Tuning a minibinder against a lipoyl-binding domain

A glutamate in the acidic tail of the target is the most distinctive residue of this site, where polar, charged and aromatic binder side chains converge. The target is a lipoyl-binding domain-containing protein from Eubacterium, possibly just one domain of it, and the binder has 76 residues. Every structure here is computed, and every effect reflects a model's assessment of the interface rather than a measurement.

Target sequence: MKVPILIDHRAAPVIKDENVCECKKEPVLMTYKKAVIYWQKEMGASVSRGELVAEGEIEKQSIAVTAPSDGILSEICVMDGQKAGVDMPLGYIESED

Starting binder: SNENIRRVFDHAERSFDKADAALRRGGVSPNRFRFLQILFPLLQRWERNLPLSPAQRARAARNIARAGALIRRAQQ

Predicted complex (target, then binder):
């Protein structure tokens, strides 16, 4: 089954510093916004549901893009450095379920 | 990378076990069949194009043969 990788409307931030304030741990609202995409996995990678597959940069914040299912990253639609919003798939996971 | 190669081999082998069990129960779902059809050429491409170690090459060859056999059984 071909499962789209999507930016969540309420995207989880990527927390890289454990000392950040609680306000920076809140979801990033992505409605009508775009992030610059940086993939963390290559074509053909085996991924688990919930695993980080890409990061999005927006307004000096990083958002997590996670695998929607276990499977193989079978297609990339948005290349590194390109912008994407919630309205388009970034790529696809091929899932056996 | 070697970690990604290992993860794909592990995933493929688990998927092949599930497909084999499903075939013994009467057949594989369309999704499982499509997944076999993704893995087979991926593994072939790796065998042709990546500088695999002797152990990785042997594991790839075994997984390629197994994928091909499962696809043939699923089509019967």
């Amino acid at each position: 089954m071909k499962v789209p990788i999507l930016i969540d409307h309420r995207a989880a931030p990527v927390i890289k510093d454990e000392n950040v304030c609680e306000c920076k741990k809140e979801p990033v609202l992505m409605t009508y916004k775009k992030a610059v995409i940086y993939w963390q996995k290559e074509m053909g990678a085996s991924v688990s549901r919930g695993e980080l597959v890409a990061e999005g940069e927006i307004e000096k914040q990083s958002i997590a893009v996670t695998a929607p299912s276990d499977g193989i990253l079978s297609e990339i639609c948005v290349m590194d450095g390109q912008k994407a919003g919630v309205d388009m798939p970034l790529g696809y996971i091929e899932s056996e379920d | 990378s070697n970690e990604n190669i290992r993860r794909v081999f592990d995933h493929a082998e688990r998927s092949f076990d599930k497909a084999d069990a499903a075939l013994r129960r009467g057949g594989v779902s369309p999704n499982r069949f499509r997944f076999l059809q993704i893995l087979f050429p991926l593994l072939q491409r790796w065998e042709r194009n990546l500088p695999l170690s002797p152990a990785q090459r042997a594991r790839a060859a075994r997984n390629i043969a197994r994928a091909g056999a499962l696809i043939r059984r699923a089509q019967q």

That glutamate is target E96, which meets binder S15 and K18 from helix 1 and R32 and F35 from helix 2. The site also includes strand residues, among them target S46, I72 and E94. Swaps are always in the binder, and each mutant is compared with the reference, the best design so far, which at first is the starting binder.

The first mutant, N4W, replaces an asparagine early in helix 1 that rests against target A45. It is predicted to impair binding severely. No reliable pose emerges, so the cause is uncertain, though the indole may be too bulky for this spot.

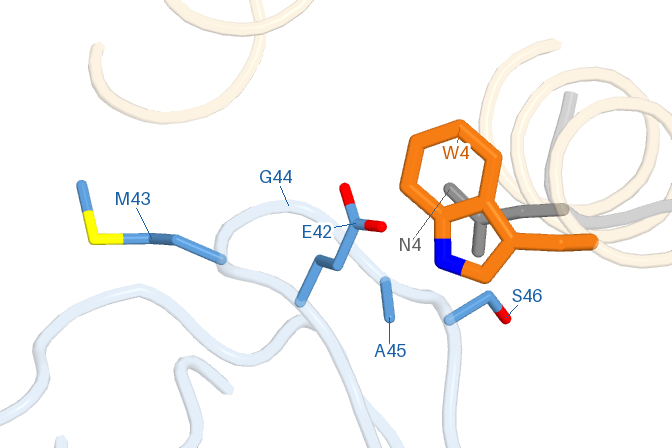
N4W near target E42, A45 and S46, with the old side chain gray, the new one orange and target residues blue. These views use one predicted model apiece and draw its polar contacts as dashes; the description keeps to bonds found in a majority of the models.

In helix 2, N31M changes an asparagine that lies against target M1. The swap is predicted to destabilize the complex greatly, and the binder cannot be placed with confidence. A short polar amide may suit this position better than a long nonpolar chain.

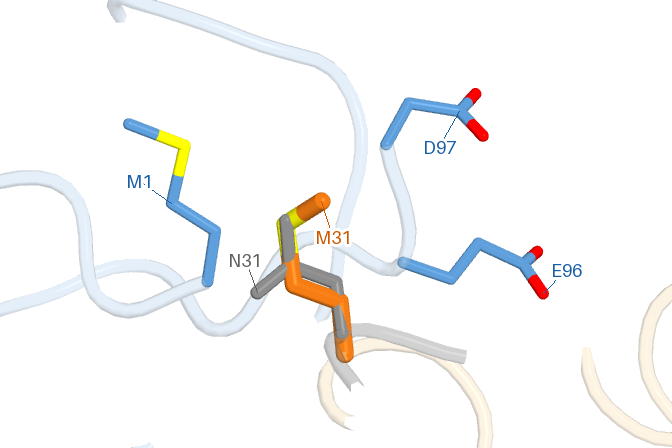
N31M beside target M1, E96 and D97.

H11Q + F35R alters both helices. Binder H11 hydrogen bonds to target S46 and touches target G71, while binder F35 covers target I72, E94, S95 and E96. The pair is predicted to impair binding sharply, leaving no dependable pose. Losing the broad phenyl contact is a plausible cause, but the two effects cannot be separated.

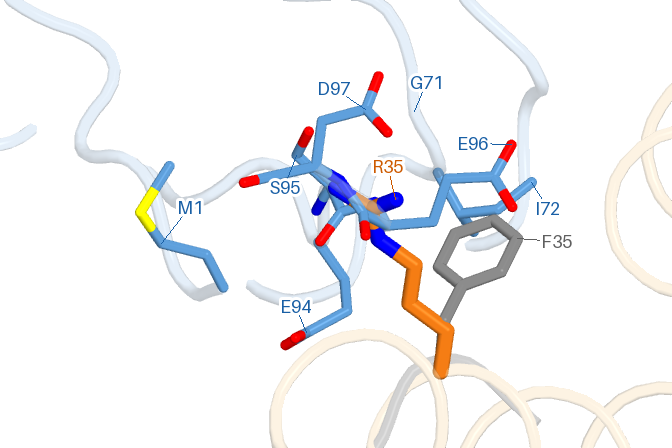
F35R, laid onto the earlier design's pose, near target I72, E94, S95 and E96.

F35Y adds only a hydroxyl to the ring lying across target I72 and E94 through E96. It is predicted to destabilize the complex strongly. The pose is uncertain, but the hydroxyl perhaps lacks room or a hydrogen bond partner.

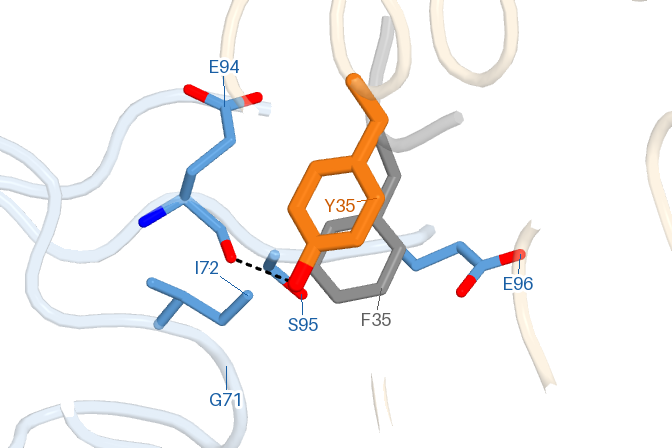
F35Y among target G71, I72, E94 and E96.

H11I exchanges the histidine contacting target S46 and G71 for a branched hydrocarbon. This mutant is predicted to impair binding. Isoleucine only grazes target S46 and I72, and binder R7 loses its hold on target S46, although binder R34 gains contact with target K2. The missing histidine hydrogen bond probably contributes.

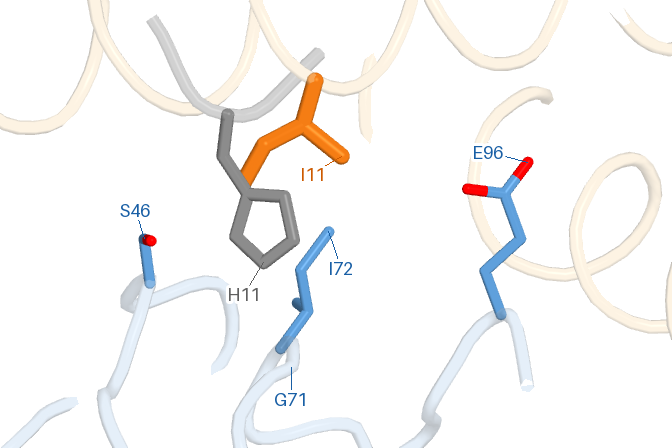
H11I facing target S46, G71 and I72.

L42F enlarges a helix 2 leucine that sits against target G44. The swap is predicted to destabilize the complex markedly, and no trustworthy pose results. Contact with glycine means contact with backbone, which may leave little room for a rigid ring.

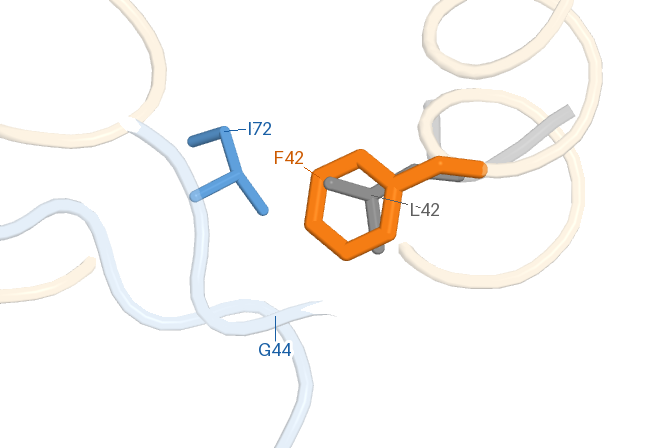
L42F, laid onto the earlier design's pose, near target G44 and I72.

N4Y + K18R changes the asparagine touching target A45 and the lysine that forms a salt bridge with target E96. Together they are predicted to impair binding. With no reliable pose, neither swap can be blamed, although an aromatic ring at binder position 4 could be unwelcome, as N4W suggests.

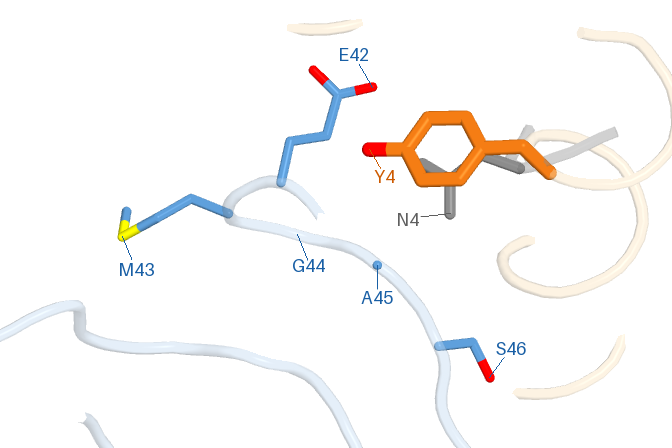
N4Y alongside target E42, A45 and S46.

R34H shortens a helix 2 arginine that lies against target E94 and forms a salt bridge with it. This mutant is predicted to improve binding and becomes the reference. Histidine hydrogen bonds to target E94, and binder N31 gains hydrogen bonds to the backbone of target M1, S95 and E96. The compact ring may let the asparagine, one helical turn away, settle against the two ends of the target chain.

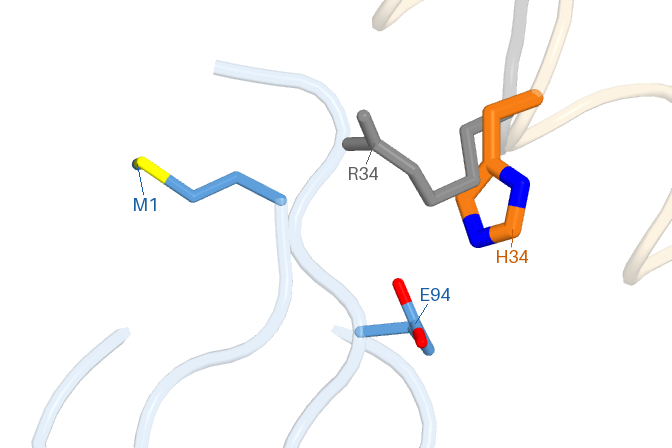
R34H next to target M1 and E94.

N31R replaces that asparagine, which now both bonds to the target backbone and rests on target M1 and E96. The swap is predicted to destabilize the complex. Arginine touches target M1 and D97 but makes none of the backbone bonds. As with methionine, a long side chain seems a poor substitute for the small amide.

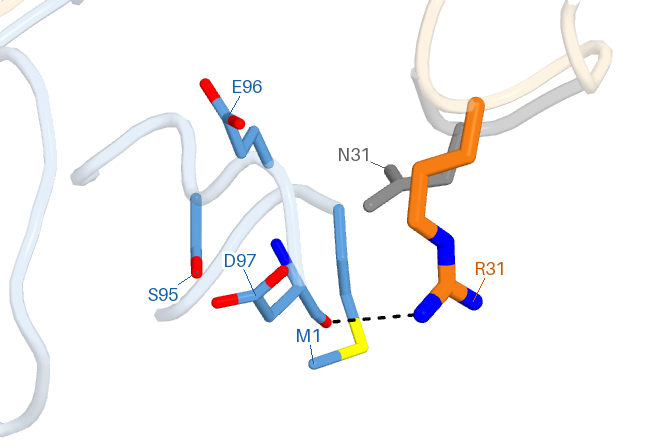
N31R with target M1, S95, E96 and D97.

F35Y returns, now alongside binder H34, again altering the ring over target I72 and E94 through E96. It is predicted to impair binding. Tyrosine keeps the other contacts but leaves target I72. Binder H11 trades target S46 and G71 for target I72, and binder V8 leaves target S46, suggesting that the hydroxyl disturbs how helix 1 sits.

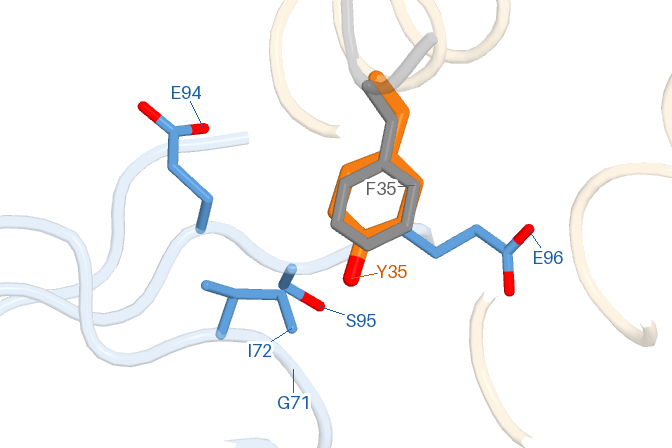
F35Y near target I72, E94, S95 and E96.

F35M puts a flexible side chain in place of the same ring on the same target patch. The mutant is predicted to destabilize the complex. Methionine reaches the same partners, yet binder K18 loses its salt bridge and binder N31 its bonds to target S95 and E96. The phenyl shape may help hold these neighbors in register.

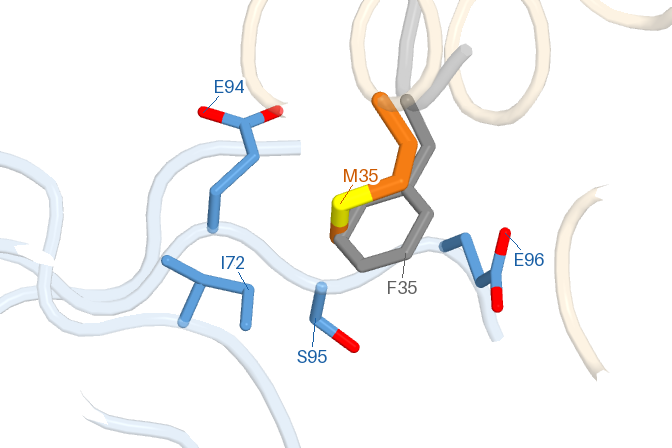
F35M against target I72, E94, S95 and E96.

N2D + H34R changes a helix 1 residue with no steady target contact and the histidine bonded to target E94. The combination is predicted to impair binding. Binder D2 remains unengaged, while arginine recovers its salt bridge but approaches the positive target K2, and the backbone bonds made by binder N31 vanish. Because this mirrors R34H, the reversal is the likelier cause.

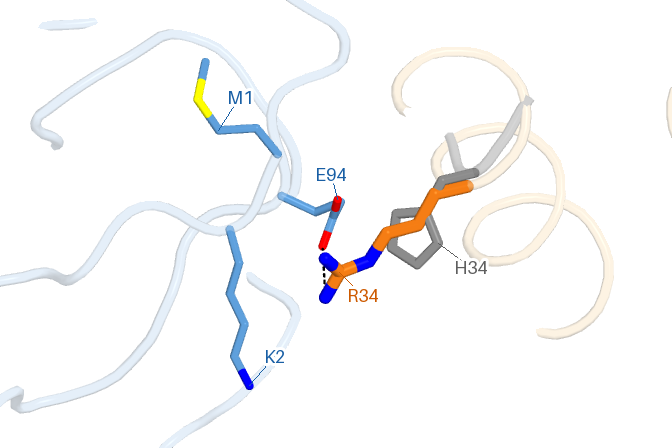
H34R beside target M1, K2 and E94.

I38F enlarges a helix 2 isoleucine that leans on target E94. The swap is predicted to stabilize the complex and joins R34H in the reference. Phenylalanine spreads across target I72, S74 and E94. This broader cover of the strands apparently outweighs binder N31 letting go of target M1 and S95.

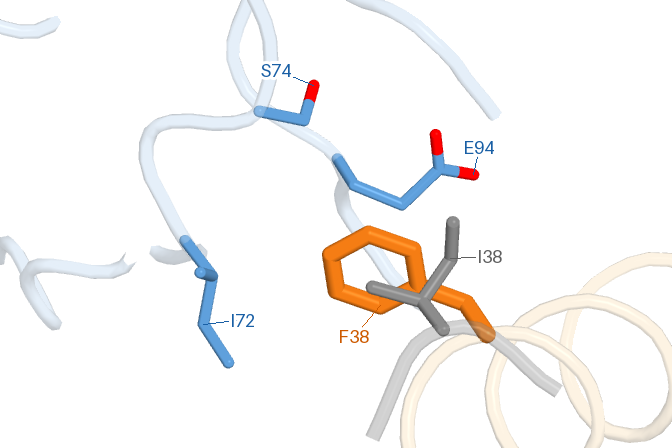
I38F over target I72, S74 and E94.

R7E reverses the charge of a helix 1 arginine that pairs with target E51, rests on target S46 and bonds to its backbone, all close to the positive target K41. It is predicted to impair binding. Glutamate only brushes target S46, and binder N4 loses a backbone hydrogen bond there. The arginine's contacts seem worth more than relief from the nearby like charge.

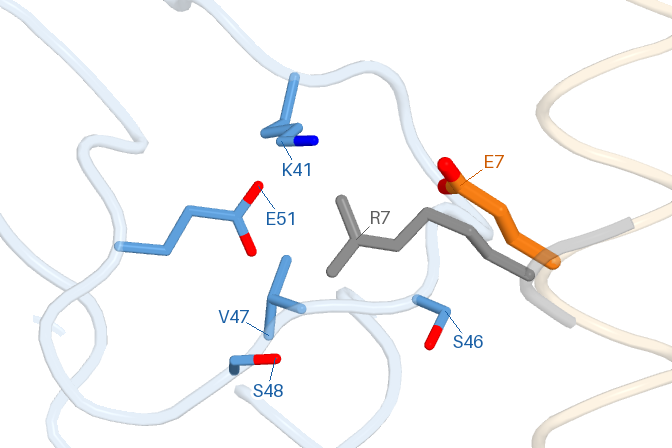
R7E near target K41, S46 and E51.

P41K + W46R changes two helix 2 residues, a proline without steady target contact and a tryptophan that skims target G44. The pair is predicted to improve binding, and both swaps enter the reference. Neither new side chain engages the target more than the old one. Binder N31 regains its contacts with target M1 and S95, while binder N4 and V8 leave target S46. Direct contacts do not explain the gain. Removing proline might make the helix more regular, but neither swap is tested alone.

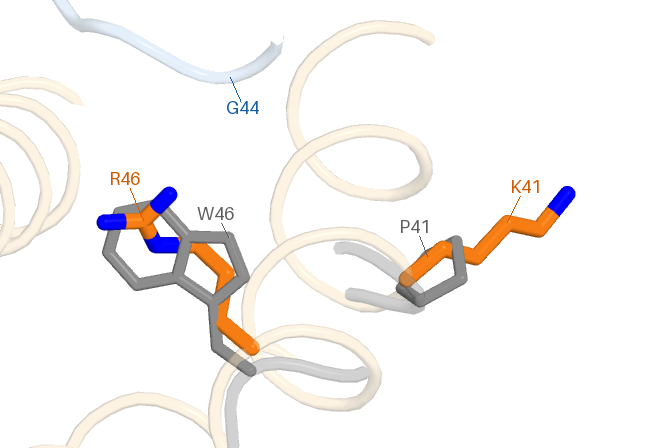
P41K + W46R shown with target G44.

H11L places leucine where histidine bonds to target S46 and touches target G71. It is predicted to destabilize the complex. Leucine keeps the glycine contact but cannot make the hydrogen bond. Binder N31 loses target M1 and S95, while binder N4 and R46 gain backbone bonds to target S46 and G44, respectively. As with isoleucine, nonpolar bulk appears insufficient.

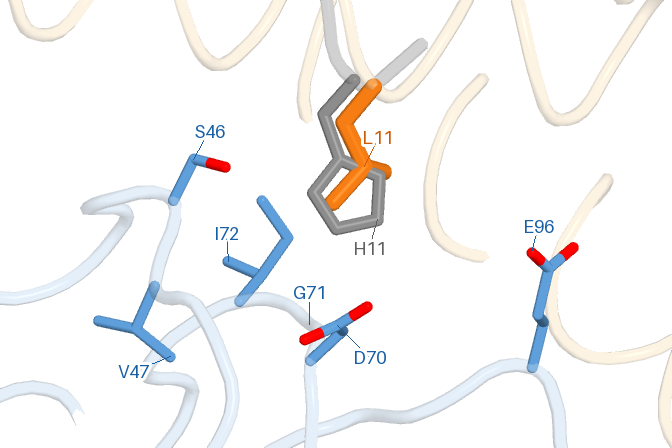
H11L among target S46, G71 and I72.

H11E introduces an acid at the same position, facing target S46 and G71. This mutant is predicted to impair binding severely. Glutamate loses both contacts and lies near target E96, and binder N31 loses its backbone bonds, although binder R46 bonds to target M43 and G44. Charge repulsion probably compounds the loss of histidine.

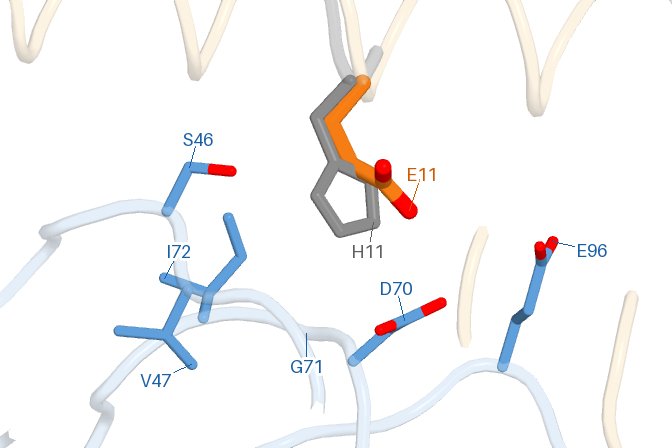
H11E near target S46, G71 and E96.

K18E reverses the charge of the lysine paired with target E96. The swap is predicted to destabilize the complex greatly. The binder adopts a different pose, with the new glutamate hydrogen bonding to target H9 and T31. Repulsion from the acidic tail likely disfavors the original arrangement.

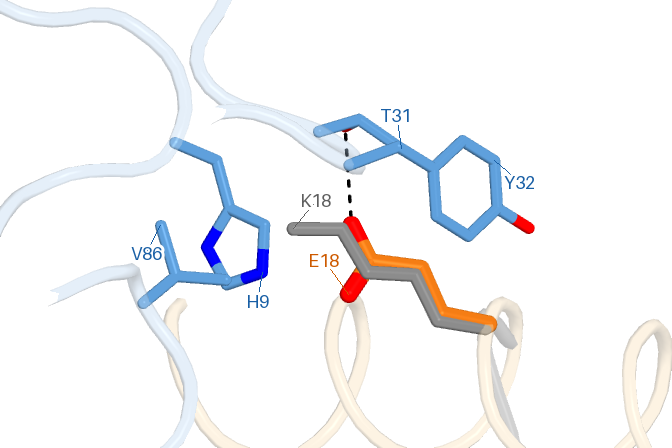
K18E, with the old binder laid onto the new pose, near target H9 and T31.

R7Y substitutes an aromatic ring for the arginine contacting target S46 and E51. It is predicted to impair binding. Tyrosine makes only glancing contact with target S46, while binder R46 gains backbone bonds to target M43 and G44. As with R7E, the lost salt bridge and hydrogen bond are the likely cost.

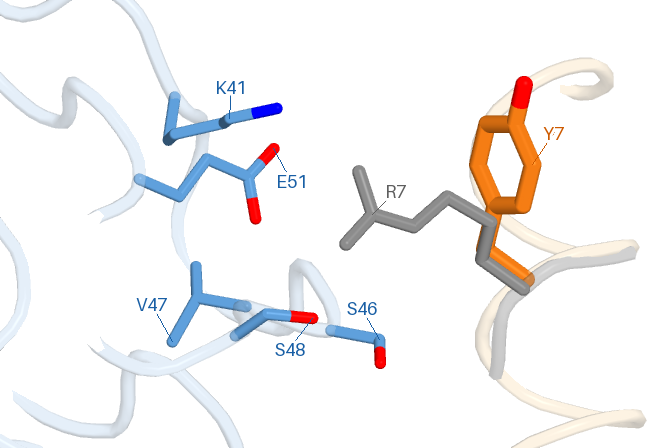
R7Y beside target K41, S46 and E51.

The best design overall carries R34H + I38F + P41K + W46R. Together these swaps are predicted to improve binding greatly over the start, and the interface is modelled with confidence.

Final binder: SNENIRRVFDHAERSFDKADAALRRGGVSPNRFHFLQFLFKLLQRRERNLPLSPAQRARAARNIARAGALIRRAQQ

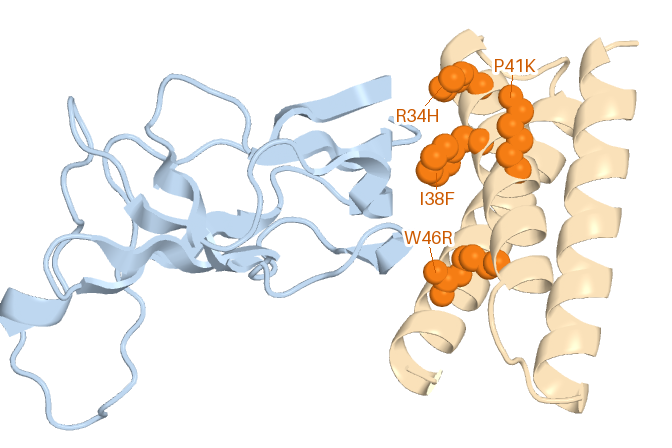
The final complex, with the target pale blue, the binder pale orange and side chains that differ from the start as orange spheres.

The predictions favor a binder that combines nonpolar packing with well-placed polar groups. On helix 2, they favor phenylalanine at 35 against target E94 through E96, phenylalanine at 38 across target I72, S74 and E94, and leucine at 42 on target I72. Compact hydrogen bonding residues suit the adjoining positions, with binder N31 meeting the target backbone and binder H34 meeting target E94. Binder K41 and R46 are supported only as a pair.

On helix 1, the favored residues are R7 for target S46 and E51, H11 for target S46 and G71, and K18 for target E96. The predictions argue against acids at binder positions 7, 11 and 18, hydrocarbon side chains at 11, long side chains at 31, and the aromatic replacements tried at 4, 7 and 42. At binder position 35, even a change as small as an added hydroxyl is disfavored.